Side-chain edits in a nanobody designed against a Microvirga TIGR02301 family protein

Target sequence (possibly one domain of the protein): MAYRTMPSVRQAMFLWRRQKRPLRLNRNLVAAVFLLTVLGPLRPTLADEFDLLAAIKGAAPLNDLWQACAAAYVKPRIESRQSSVAVVGNALRKCRTEEGRLRRFLVGKVGRKSAGTVISQLREKYRSDLITIIDARRKGD

Starting nanobody sequence: DVQLQESGGGLVQAGGSLRLSCAASGSNFFYLVMGWWRQAPGKEREFVARIDINGNTKLADSVKGRFTISIDSAENTLALQMNRLKPEDTAVYYCFAYSFGEYWGQGTQVTVSS

The site was a helical surface of the target, where hydrophobic residues such as L53, I56, V110, V118 and L122 lay alongside charged ones such as E49 and K57. The starting nanobody met it with all three CDR loops. Residues are numbered sequentially along each chain, not by an antibody scheme. Nothing was tested experimentally: all structures and binding outcomes are computed predictions. Each variant carried one binder edit and was compared with the incumbent, the best design up to that point.

1. R50L replaced a CDR2 arginine that only grazed target E49 and L52. Predicted binding improved, and the variant became the incumbent. The leucine itself only brushed target L53, but the pose shifted and new packing appeared elsewhere: binder V33 on target I56, binder F47 on target F50, and binder N54 on target V110. Exchanging a long, charged side chain for a compact, nonpolar one probably let the surrounding residues settle against the hydrophobic surface.

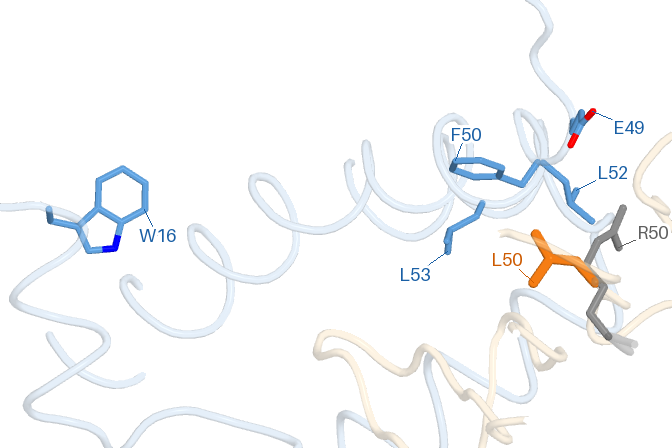
R50L near target E49, F50, L52 and L53, with the old side chain in gray, the new one in orange and target residues in blue. Dashes in these pictures mark polar contacts in a single prediction; some don't hold up in repeat predictions, and the text doesn't count them.

2. F29R changed a CDR1 phenylalanine in marginal contact with target Q121. The variant was predicted to be a weaker binder than the incumbent. The arginine found no steady partner, the pose moved, and binder F47 came off target E49. The phenylalanine may have supported the shape of its loop, since its direct contact explained little.

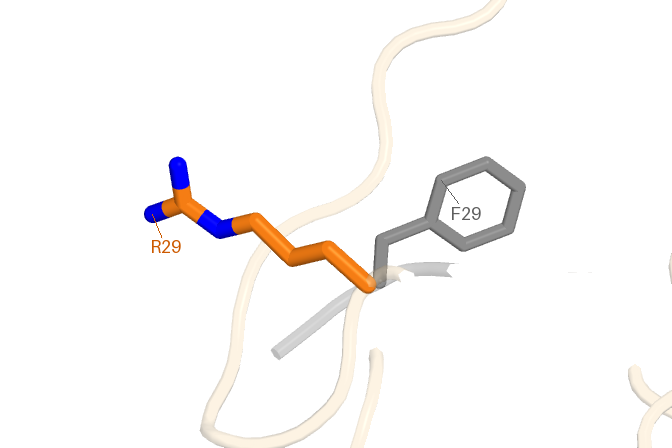
F29R, with no target residue close enough to be drawn.

3. F100W enlarged the CDR3 ring that packed against target A59, A60, N63, L102 and L122. Under this edit, modelled binding was far worse. The tryptophan kept most of those partners, lost L102, reached I56 and formed a hydrogen bond to target Y126, but the nanobody adopted a different pose. The larger ring apparently could not be accommodated in the original arrangement, and the added contacts did not compensate.

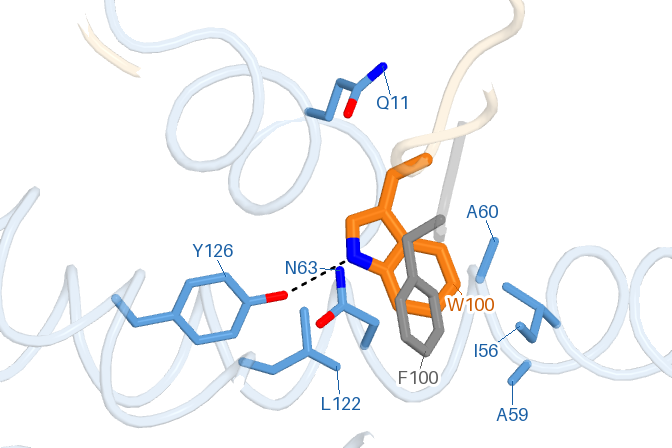
F100W among target I56, A59, A60, N63, L122 and Y126.

4. L50F put an aromatic ring in place of the leucine that brushed target L53. Predicted binding deteriorated. The phenylalanine made no steady contact, and in the shifted pose binder V33, W37 and E102 lost their packing on target I56, F50 and K57, respectively. Hydrophobicity alone was evidently not enough here, and the rigid ring may have displaced its neighbours.

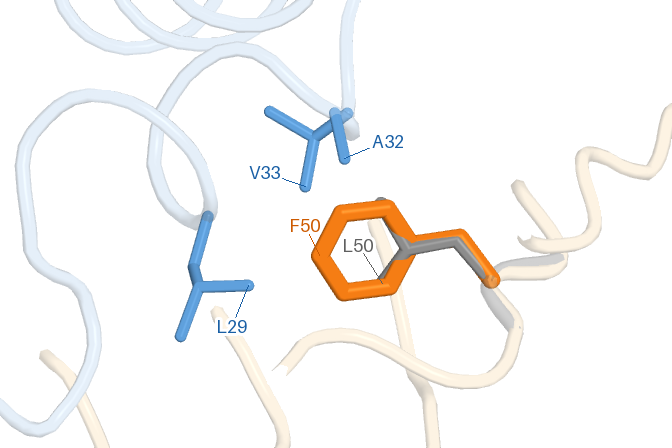
L50F with target L29, A32 and V33, the earlier binder laid onto the new pose.

5. L50M exchanged the same leucine, at the edge of target L53, for an unbranched, more flexible side chain. The variant was computed to be a far weaker binder than the incumbent. It gave no reliable pose, so no contacts could account for the result. Given the similar size and polarity of the two residues, leucine's branched shape may have mattered.

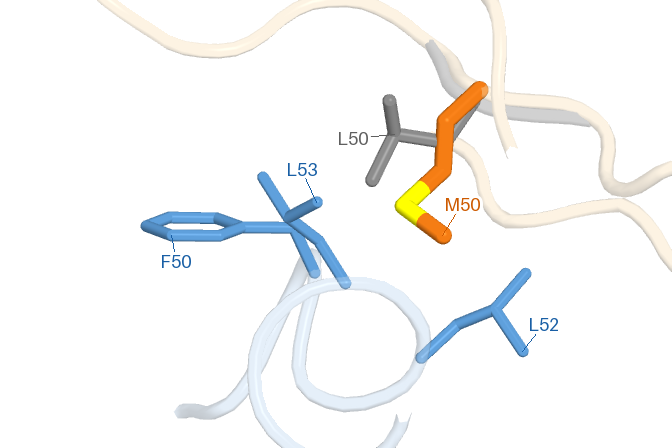
L50M near target F50, L52 and L53, the variant laid onto the earlier design's pose.

6. F100D placed a carboxylate where the phenyl ring had lain against target A59, A60, N63, L102 and L122. With this edit, predicted binding was far worse, and the nanobody could not be placed with confidence. Aspartate would be expected to leave much of this largely nonpolar pocket empty while bringing into it a charge that is costly to bury.

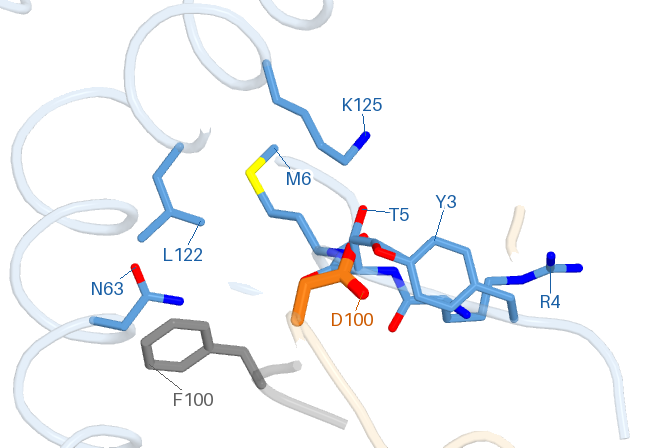
F100D near target N63, L122 and K125, the variant laid onto the earlier design's pose.

7. N28Q lengthened a CDR1 asparagine that had packed on target K125 in the starting design but had no steady contact in the incumbent. Predicted binding held roughly steady, and the incumbent was retained. The glutamine grazed target E124 and K125, while a shift in pose took binder W37 and F47 off target F50. The position appeared peripheral enough to accept either amide.

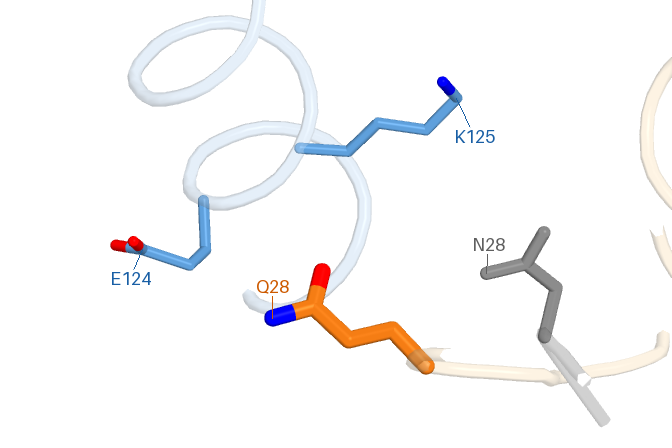
N28Q beside target E124 and K125.

8. S99H introduced an imidazole ring at a CDR3 serine with no steady target contact. The variant was modelled as a weaker binder than the incumbent. The histidine made only glancing contact with target V118 and L122, and the pose moved. Binder F30 lost target L122, binder L32 lost target V118, and binder W37 lost target F50. The ring probably intruded on a patch that CDR1 already covered.

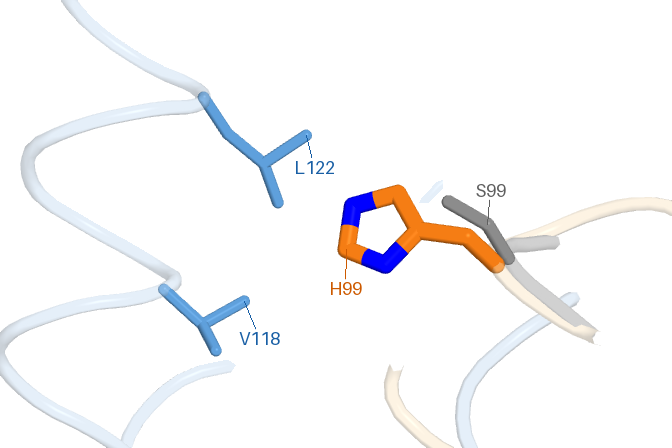
S99H with target V118 and L122, the earlier binder laid onto the new pose.

9. Y98F removed the hydroxyl from a CDR3 tyrosine packed against target L53, I56 and K57. Under this edit, computed binding was far worse. The phenylalanine kept the same partners, but the pose shifted, and binder L32, V33 and W37 lost their packing on target V118, I56 and F50, respectively. The hydroxyl may have helped orient the ring or its loop, although the local contacts did not explain so large an effect.

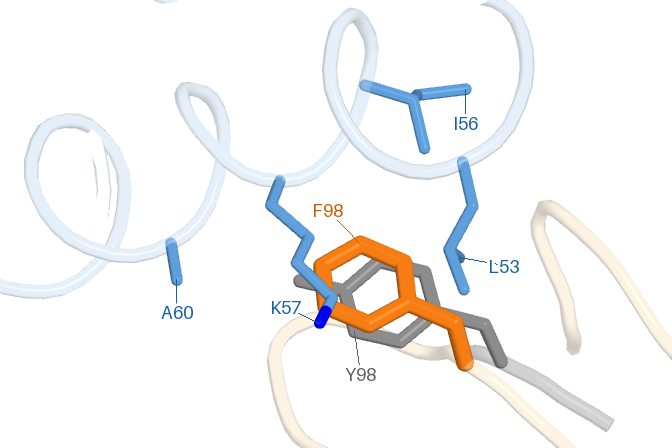
Y98F against target L53, I56, K57 and A60.

10. F96Y added a hydroxyl to the CDR3 phenylalanine resting on target L53. Predicted binding stayed about the same, and the edit was not carried forward. The tyrosine still packed on L53, although the pose moved and binder N54 lost its packing on target V110. The ring seemed to supply the useful contact, with the hydroxyl tolerated but offering no clear benefit.

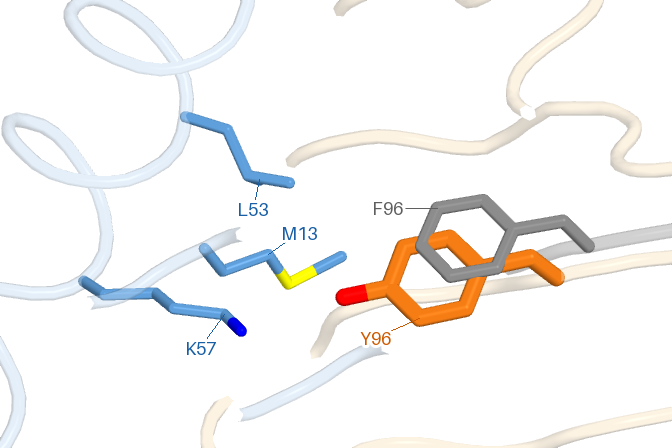
F96Y near target M13, L53 and K57.

11. F100Y added a hydroxyl to the ring seated among target A59, A60, N63, L102 and L122. The variant was predicted to be a far weaker binder than the incumbent, and no dependable pose emerged. Unlike position 96, this position may have left no room at the tip of the ring, or offered no suitable partner for a polar group there.

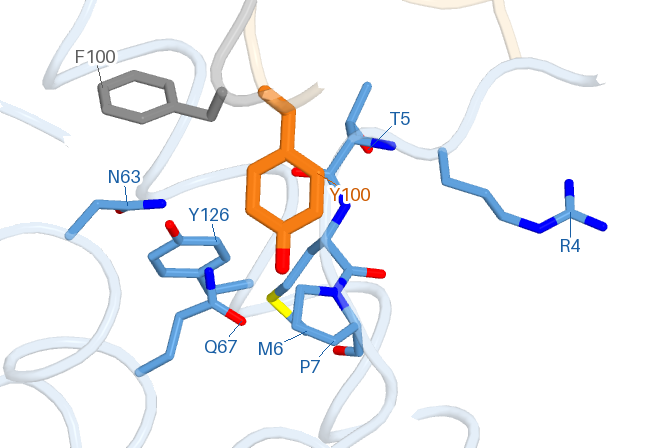
F100Y near target N63, Q67 and Y126, the variant laid onto the earlier design's pose.

12. K58W replaced a CDR2 lysine that lightly touched target E49. With this edit, modelled binding was far worse. The complex had no confident arrangement, which left the cause uncertain. A flexible, positive side chain plausibly suited this acidic edge of the site better than a bulky, neutral indole.

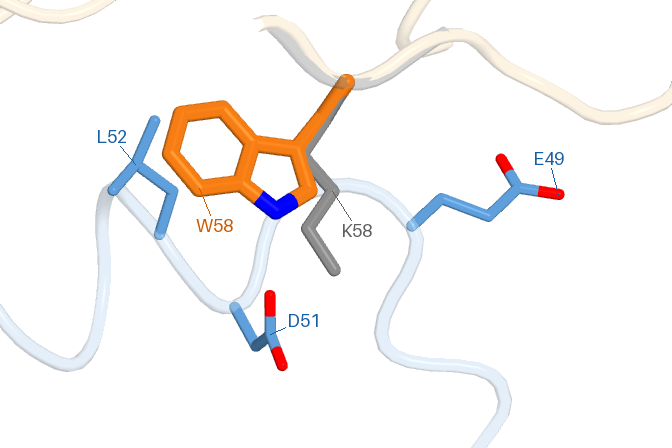
K58W near target E49, D51 and L52, the variant laid onto the earlier design's pose.

13. L50Y substituted tyrosine for the leucine in light contact with target L53. Predicted binding deteriorated sharply. The tyrosine only skimmed target D48, E49 and L52. The pose shifted, removing the packing of binder V33 on target I56 and of binder N54 on target V110, both gained with R50L. Together with the phenylalanine and methionine variants, this suggested that the position called for leucine's compact shape as well as its nonpolar character.

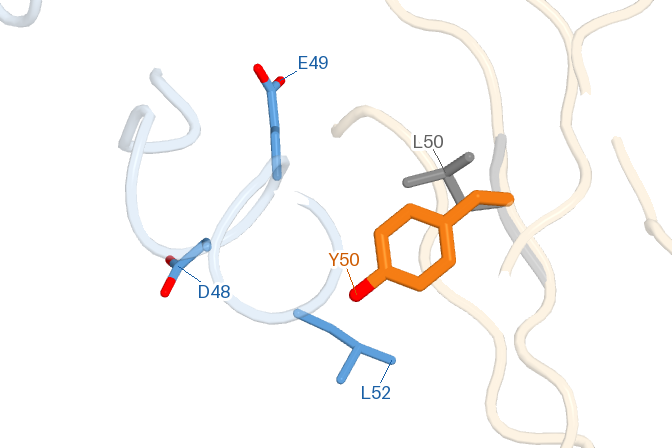
L50Y with target D48, E49 and L52, the earlier binder laid onto the new pose.

14. I53W enlarged a CDR2 isoleucine that packed on target V110 and S114. The variant was computed to be a far weaker binder than the incumbent. The tryptophan kept both partners and added target I56 and V118. However, the pose moved, binder N54 lost its hydrogen bond to the backbone of target V110, and binder V33 and F47 came off target I56 and E49. The indole probably gained its contacts by pushing the rest of the interface out of register.

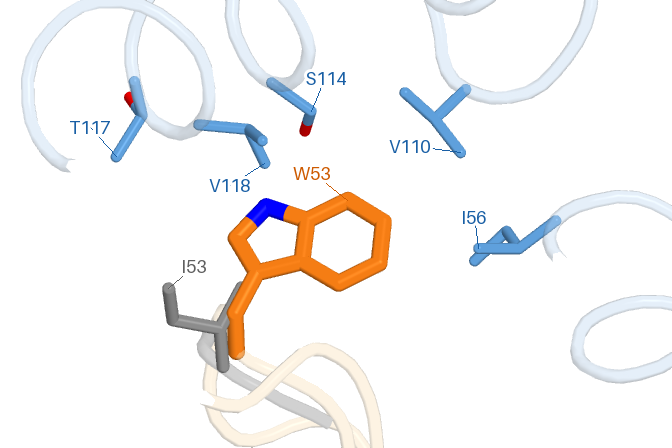
I53W among target I56, V110, S114, T117 and V118, the earlier binder laid onto the new pose.

15. D52L replaced a CDR2 aspartate that packed against the target's own L52. Under this edit, predicted binding was better, and the variant became the incumbent, carrying R50L/D52L. The new leucine packed on the same target residue, while the pose shifted and binder N54 gave up its hydrogen bond to target S114. The gain probably came from a better chemical match, since a hydrocarbon can lie against leucine without the cost of stripping water from a carboxylate.

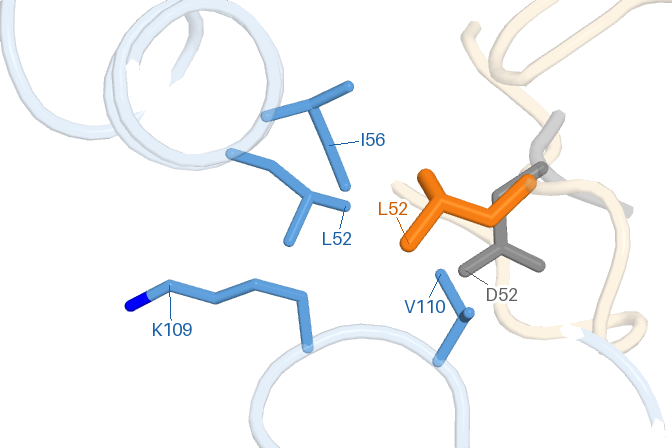
D52L near target L52, I56, K109 and V110.

16. F100Y was next made in the R50L/D52L background, where the phenylalanine packed on target A59, A60, N63 and L122. Predicted binding deteriorated severely. The tyrosine kept L122 and met target K125, but lost A59, A60 and N63. In the shifted pose, binder I53 traded target S114 for V118, and binder F47 left target E49. The ring's departure from its pocket supported the inference that a hydroxyl did not fit there.

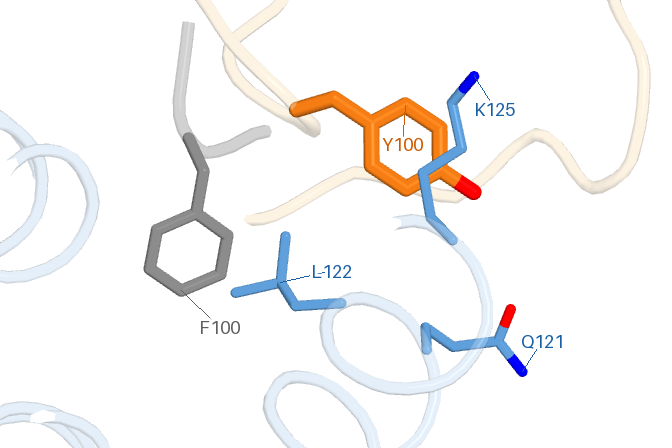
F100Y with target Q121, L122 and K125, the earlier binder laid onto the new pose.

17. F96I exchanged the ring lying on target L53 for a shorter, branched side chain. The variant was predicted to be a weaker binder than the incumbent. The isoleucine made no steady contact with the target. Because phenylalanine and tyrosine both reached L53, the position probably needed the length of an aromatic side chain.

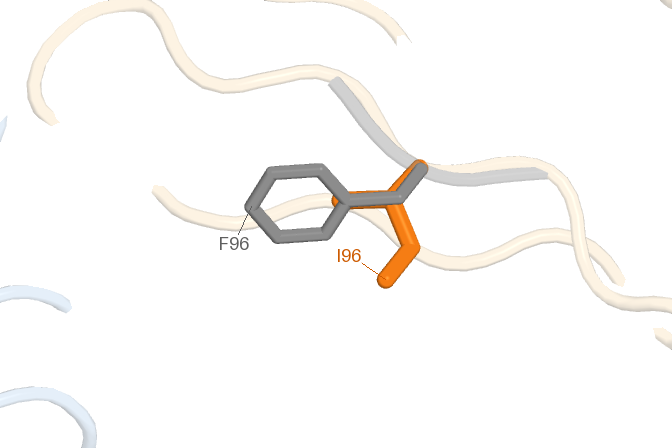
F96I, the earlier binder laid onto the new pose, with no target residue close enough to be drawn.

The best design overall was R50L/D52L. It was predicted to bind far better than the starting nanobody, and its interface was modelled with confidence.

Final nanobody sequence: DVQLQESGGGLVQAGGSLRLSCAASGSNFFYLVMGWWRQAPGKEREFVALILINGNTKLADSVKGRFTISIDSAENTLALQMNRLKPEDTAVYYCFAYSFGEYWGQGTQVTVSS

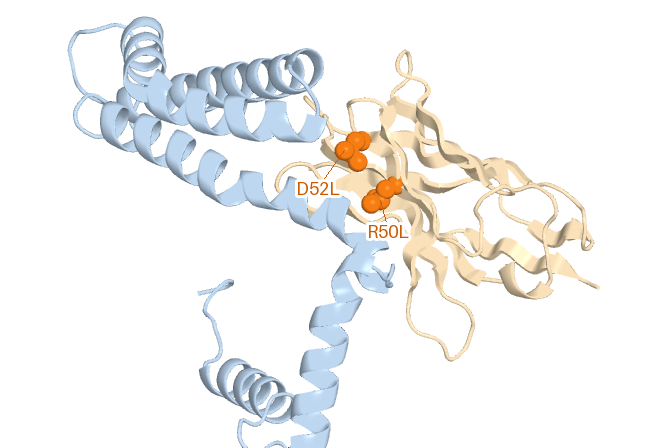
The whole final complex, with the target in pale blue, the binder in pale orange and the side chains changed by R50L/D52L as orange spheres.

The predictions favored a closely fitted, mostly hydrophobic interface. In CDR3, it rested on phenylalanine at binder position 100, against target A59, A60, N63 and L122; tyrosine at 98, against target I56 and K57; and phenylalanine or tyrosine at 96, against target L53. In CDR2, the preference was for leucine over the original charged residues at 50 and 52, isoleucine at 53 against target V110 and S114, and lysine at 58 beside target E49.

Several unedited binder residues completed the modelled interface. F30, L32 and V33 together covered target L53, I56, V118, Q121 and L122, and framework W37 and F47 packed on target F50. Binder N54 hydrogen-bonded to the backbone of target V110, and binder E102 formed a salt bridge with target K57. Binder D61 remained near the like-charged target E49, a possible repulsion that no variant examined.

The predictions argued against added bulk at binder positions 53, 58, 99 and 100, a hydroxyl or negative charge at 100, and aromatic rings or methionine at 50. They also disfavored removing the hydroxyl at 98 or replacing the rings at 29 and 96 with arginine and isoleucine, respectively. Overall, they favored compact nonpolar side chains facing the target's L52 and L53, and preserving the packing of neighbouring residues over gaining contacts through a larger side chain.